# Swapping residues in a minibinder against a Proteus mirabilis protein

The target is the colanic acid capsular biosynthesis activation protein from Proteus mirabilis.

Target sequence: MKILIIDECYFTRNGIRHFFLKKNVRHEIIDMSSIEEANHYINNSMPDIIFIDLTKYCREVAHCQHLQYFFSLTQECRLYLYIDANYPDKDRPIALTNNCFILAKRVLPWVLERTSTLTSRCQVFFPHL

Starting binder: MTEKELFKEKAEEVKKYLDTDSEKAMEVIRELAKQSEKIAILLFLAYLSAIEGGDYEEFLDQI

The predicted pose of the binder on its target:
């Protein structure tokens, strides 16, 4: 699978990368520190999964236009949106749609364990509604 | 109905629950997602901004 990671935190990007490569070294991992940088990349190739840290962007409306493009991609890729904040107060991802999931940053390990195995046997649905 | 009109309608609905019921706020956003995933995610960002100490109304005005 091709995975795009958008997060300012090097350690989080590297952690996600290692989770995927541990399961399959053939995963193509692309990581970027900003949504603006990612916009330049995405025009050339569509990833299978996108991870976005929303923590910064919930306070900076000026980035909303860059984000809006990624939010329109749910028909073509799986989107994981995470935030280091008080909400969502859940130990599991919240399915907004079949292809868009919202989670607290602390839930990332749970998601990574389940998504890093999806390359050949993608049948796992998170509970939703 | 335009996307902007739909967004504003659902934003008023979410506003009722900002301080009191996060589960209901998320239900409004999830129902919106059945109509427009993009607008639902934008409303989710507005909601997150409010609970992180931002100004919900100011955020909405810039969408």
């Amino acid at each position: 699978m091709k995975i795009l990671i958008i997060d300012e935190c090097y350690f989080t990007r590297n952690g996600i990368r290692h989770f995927f490569l541990k399961k399959n070294v053939r995963h193509e991992i692309i990581d970027m520190s900003s949504i603006e940088e990612a916009n330049h990349y995405i025009n050339n190739s569509m990833p299978d999964i996108i991870f976005i840290d929303l923590t910064k962007y919930c306070r900076e409306v000026a980035h909303c236009q860059h984000l809006q493009y990624f939010f329109s991609l749910t028909q073509e890729c799986r989107l994981y949106l995470y935030i280091d904040a008080n909400y969502p107060d859940k130990d599991r991802p919240i399915a907004l749609t079949n292809n868009c999931f919202i989670l607290a940053k602390r839930v990332l390990p749970w998601v990574l364990e389940r998504t890093s195995t999806l390359t050949s046997r993608c049948q796992v649905f998170f509970p939703h509604l | 109905m335009t996307e902007k009109e739909l967004f504003k309608e659902k934003a008023e609905e979410v506003k009722k629950y900002l301080d009191t019921d996060s589960e209901k706020a998320m239900e409004v956003i999830r129902e919106l997602a059945k109509q427009s995933e993009k607008i639902a995610i934008l409303l989710f960002l507005a909601y997150l901004s409010a609970i992180e100490g931002g100004d919900y109304e100011e955020f909405l005005d810039q969408i």

All structures and outcomes here are computed predictions about the interface, not measurements.

## Step 1: L42M and L48R

Q: What happens when L42M and L48R replace two leucines in the starting binder's helix 3?

A: The variant comes out ahead in the prediction and becomes the baseline. M42 keeps target Q68 but loses F71. R48 meets target C58, I83 and Y87 as leucine did, plausibly through its hydrocarbon stem. These contacts do not explain the gain.

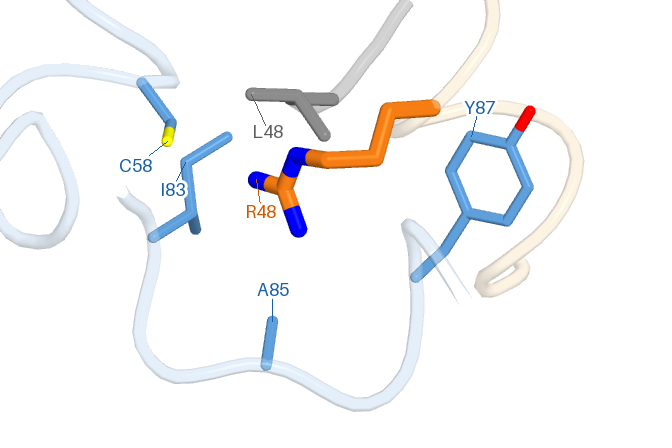
L48R, with the old side chain gray, the new one orange, and target C58, I83, A85 and Y87 blue. Each close-up shows one of several predicted models, with close polar atoms joined by dashes; the text follows the consensus of the predictions, so the two can differ.

## Step 2: S49Y

Q: How does S49Y, in helix 3, fare?

A: It is predicted to bind far more tightly and joins the baseline. The serine has no stable partner, whereas tyrosine lies against target C58, R59, E60 and V61. Its broad ring probably covers surface that serine cannot reach. Binder L45 also gains target Y57.

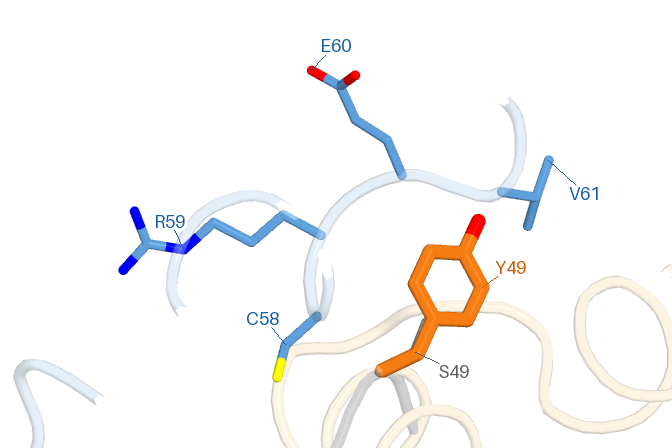
S49Y beside target C58, R59, E60 and V61, with the old binder laid onto the new pose.

## Step 3: E23A and E52R

Q: What if E23A in helix 2 accompanies E52R in helix 3?

A: The pair underperforms heavily in silico and is dropped. Both glutamates lose salt bridges, E23 with target K90 and E52 with target R59. R52 also puts a positive charge near R59, so repulsion may add to the cost.

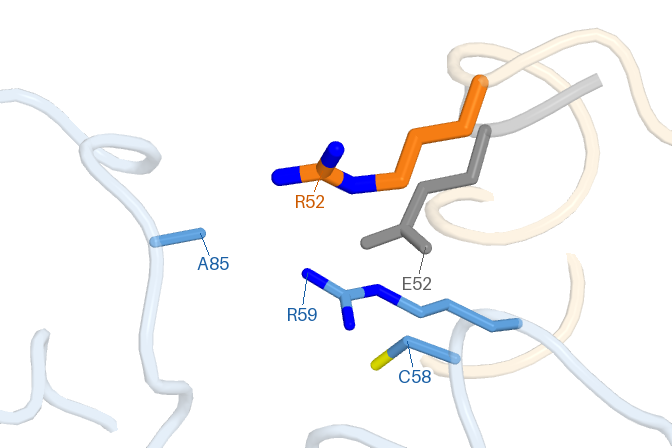
E52R near target C58, R59 and A85.

## Step 4: I41Y and Y49D

Q: How do I41Y and Y49D, both in helix 3, compare with the baseline?

A: They come out far behind in the prediction and are discarded. No reliable pose emerges. Tyrosine may crowd the site where I41 meets target F71, L81 and C100, while aspartate trades the Y49 ring for a negative charge near target E60.

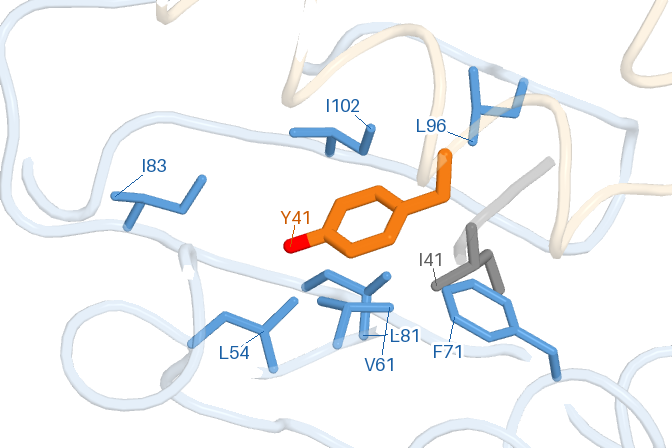
I41Y among target residues including F71, L81, L96 and I102.

## Step 5: S22F and R30F

Q: What comes of adding rings to helix 2 with S22F and R30F?

A: Predicted binding is much weaker, so the baseline stays. F22 touches target Y87 but lacks the backbone hydrogen bond linking S22 to it. F30 keeps target L96 and adds I94, yet binder Y47 loses Y87. The rings may disturb neighbouring packing.

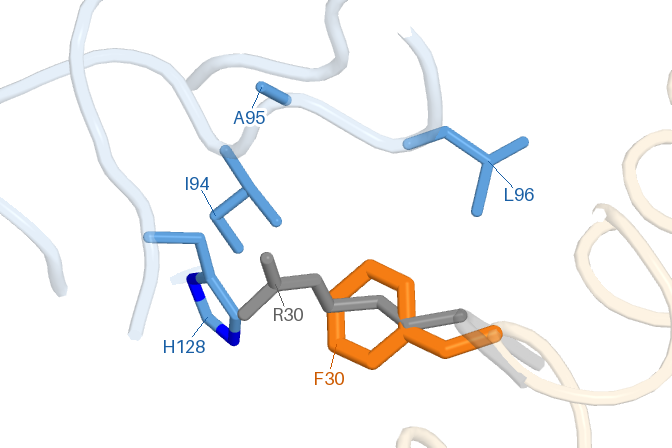
R30F near target I94, A95, L96 and H128.

## Step 6: S22I and R48Y

Q: What do S22I and R48Y do together?

A: They fall far behind in the prediction, and neither is kept. I22 also gives up the hydrogen bond with target Y87, and Y48 contacts target A85 in place of Y87. Both swaps may loosen the hold on that tyrosine.

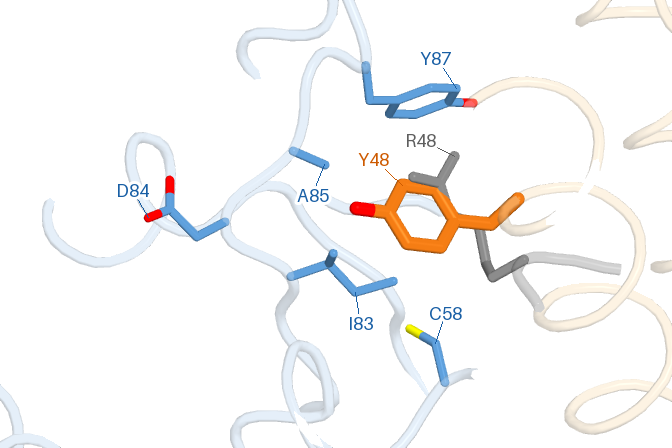
R48Y beside target C58, I83, A85 and Y87.

## Step 7: I41M and I63N

Q: What about I41M with I63N, at the binder's tail?

A: This step underperforms markedly in silico and is set aside. M41 keeps target F71 and C100 but exchanges L81 for T74 and T97, suggesting that flexible methionine sits differently from branched isoleucine. Binder position 63 only grazes the target with either residue.

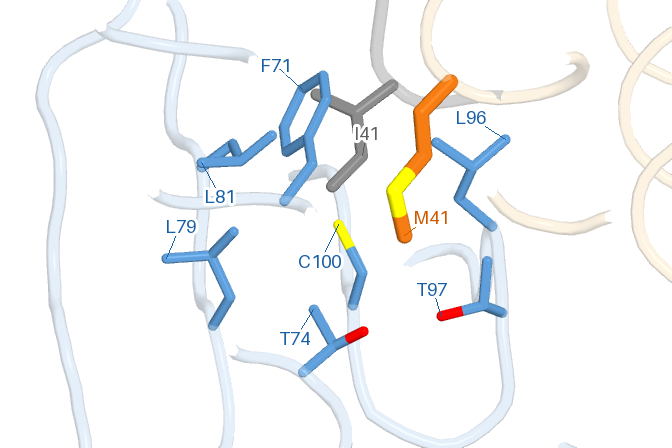
I41M amid target F71, T74, L81, T97 and C100.

## Step 8: R48L and Q62N

Q: What if R48L restores the original leucine while Q62N shortens a side chain in helix 4?

A: The variant is predicted to bind far more weakly, so the baseline holds. L48 trades target C58 for A85. N62, perhaps too short, loses glutamine's packing with target V61 and C64 and the backbone hydrogen bond to Q68. Either swap could be responsible.

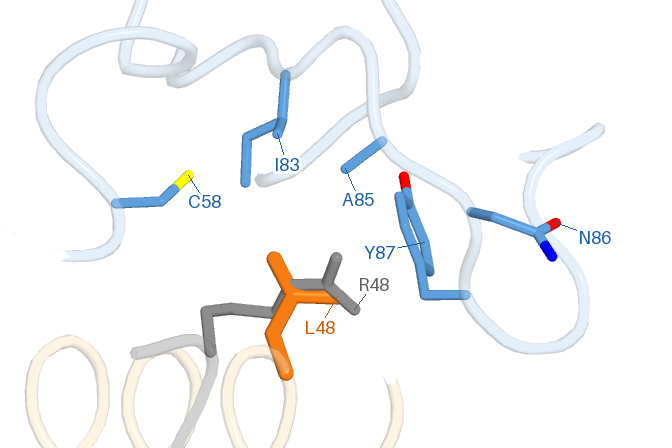
R48L beside target C58, I83, A85 and Y87.

## Step 9: L45G

Q: How does the binder respond to L45G, midway along helix 3?

A: It underperforms severely in silico, and L45 stays. Leucine rests against target L54, Y57 and C58, while the glycine variant cannot be placed with confidence. Glycine removes the hydrophobic side chain and may also destabilize the helix.

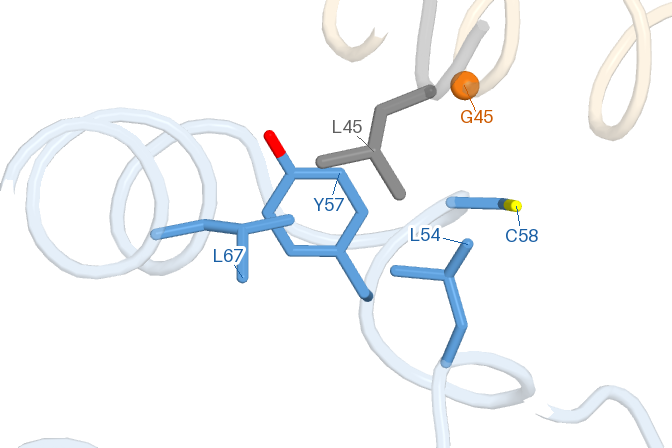
L45G facing target L54, Y57, C58 and L67.

## Step 10: M26Q

Q: What does M26Q, a polar swap in helix 2, bring?

A: It comes out far behind in the prediction and is not adopted. A hydrogen bond to target Y87 replaces methionine's packing there, the pose shifts, and binder S22 stops packing against Y87. The bond apparently cannot make up for the lost nonpolar contact.

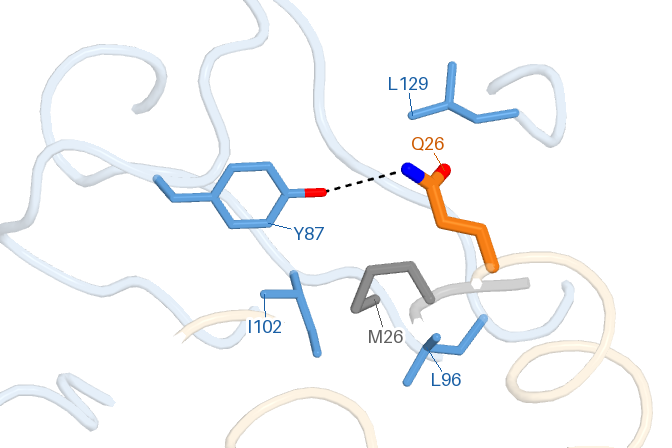
M26Q near target Y87, L96, I102 and L129.

## Step 11: I41A and F59Y

Q: Where do I41A and the helix 4 swap F59Y lead?

A: To much weaker predicted binding, leaving the baseline unchanged. The pose is uncertain, but alanine probably leaves a gap beside target F71 and L81. Y59 adds a hydroxyl to a ring that previously lay against target V61 and C64.

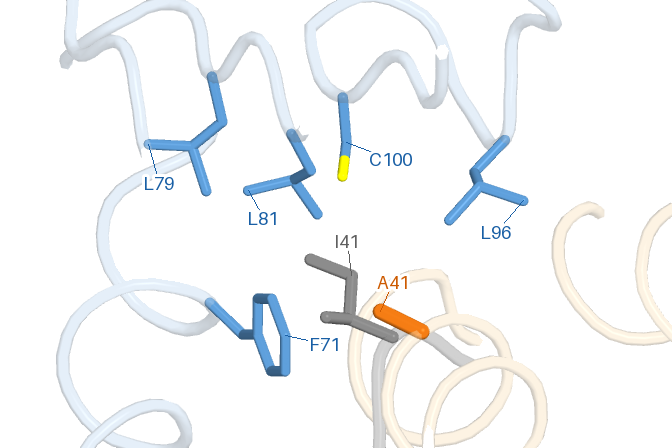
I41A facing target F71, L79, L81, L96 and C100.

## Step 12: M26W and R30A

Q: How do M26W and R30A play out in helix 2?

A: They underperform by a wide margin in silico and are dropped. W26 extends from target Y87 to I94 and I102, but A30 hardly reaches target L96, and binder E23 loses its salt bridge with target K90. Those losses may outweigh the added packing.

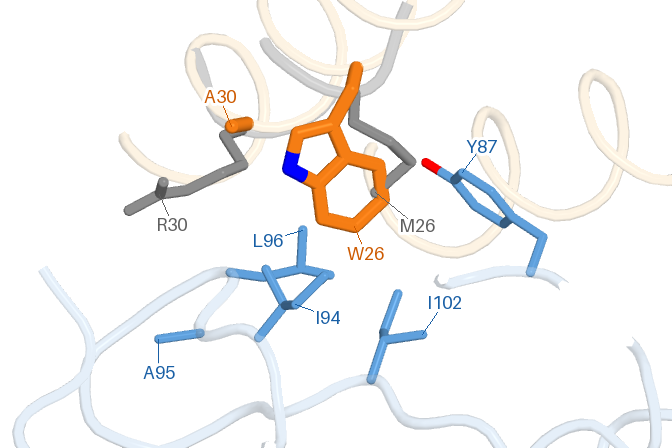
M26W and R30A near target Y87, I94, L96 and I102.

## Step 13: I41A and R48F

Q: What if I41A is paired with R48F?

A: The pair lands far behind in the prediction and is discarded. Again there is no dependable pose. The shared I41A is a plausible cause, although replacing arginine with a rigid ring beside target C58 and Y87 may contribute.

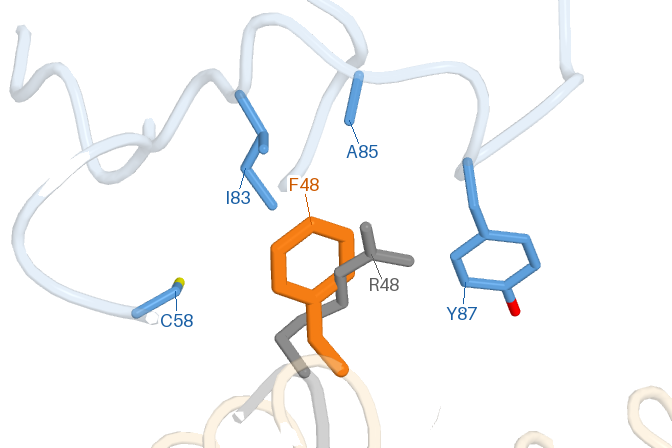
R48F beside target C58, I83, A85 and Y87.

## Step 14: F44D and E52F

Q: What follows when F44D and E52F move a negative charge along helix 3?

A: The design is predicted to bind much more weakly, and the baseline stands. Its placement is unreliable, but D44 presumably brings charge to where phenylalanine met hydrophobic target I102. F52 cannot form glutamate's salt bridge with target R59.

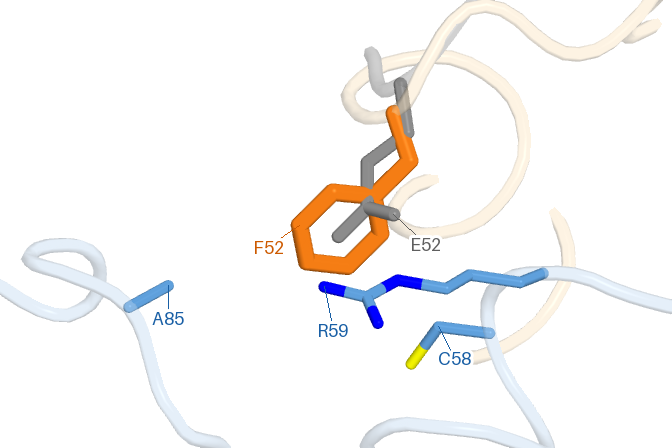
E52F near target C58, R59 and A85, with the variant laid onto the earlier design's pose.

## Step 15: S22L and I41M

Q: How does S22L fare alongside I41M?

A: This combination strongly underperforms in silico and is not kept. L22 only brushes target Y87, without the hydrogen bond, and M41 again loses target L81, this time reaching L96. Both losses echo earlier steps, though neither swap is tested alone.

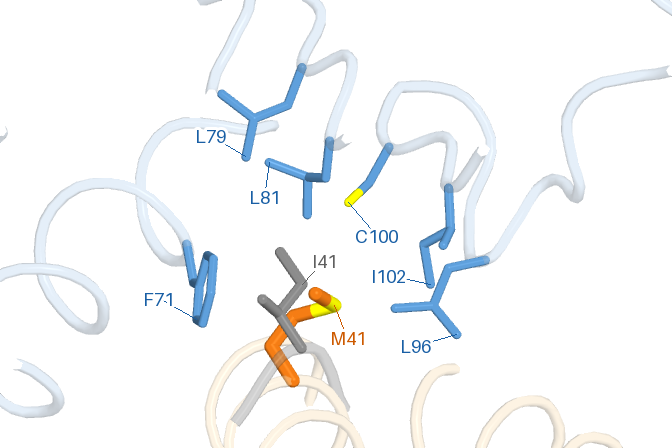
I41M amid target F71, L81, L96 and C100.

## Step 16: Y47W and I63V

Q: What results from Y47W in helix 3 and I63V at the tail?

A: The variant outperforms the baseline in silico and replaces it. W47 rests on target Y87 as tyrosine did, and V63, like isoleucine, merely skims target Q68. Binder K38 gains Q68, while R48 loses target I83. The larger ring may cover Y87 better, but the contacts do not settle the cause.

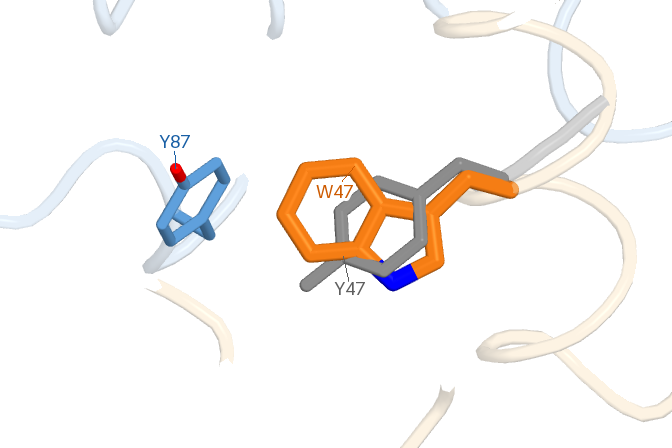
Y47W beside target Y87.

## The resulting design

The best design carries L42M, Y47W, L48R, S49Y and I63V. It is predicted to bind far more tightly than the start, with a confidently modelled interface.

Final sequence: MTEKELFKEKAEEVKKYLDTDSEKAMEVIRELAKQSEKIAIMLFLAWRYAIEGGDYEEFLDQV

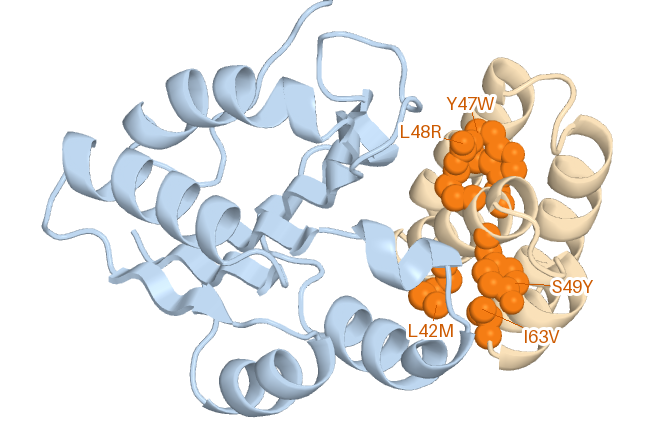
The whole final complex, with the target pale blue, the binder pale orange and side chains that differ from the start as orange spheres.

## What this target wants from a binder

The predictions favor hydrophobic packing along binder helix 3: branched I41 against target F71, L81 and C100, aromatic F44 against L54 and I102, and L45 against L54, Y57 and C58. Tyrosine at binder position 49, covering target C58 through V61, gives the only gain traceable to a single swap.

Around target Y87, they favor a small serine at binder position 22, an aromatic ring at 47 and arginine at 48, although this evidence comes from paired swaps. Nearby, methionine is preferred at 26, and glutamate at 52 complements target R59.

The predictions disfavor glycine at binder position 45 and glutamine at 26. Paired swaps also argue against replacing I41, adding bulk at 22, placing aspartate at 44 or 49, and facing target R59 with a positive charge.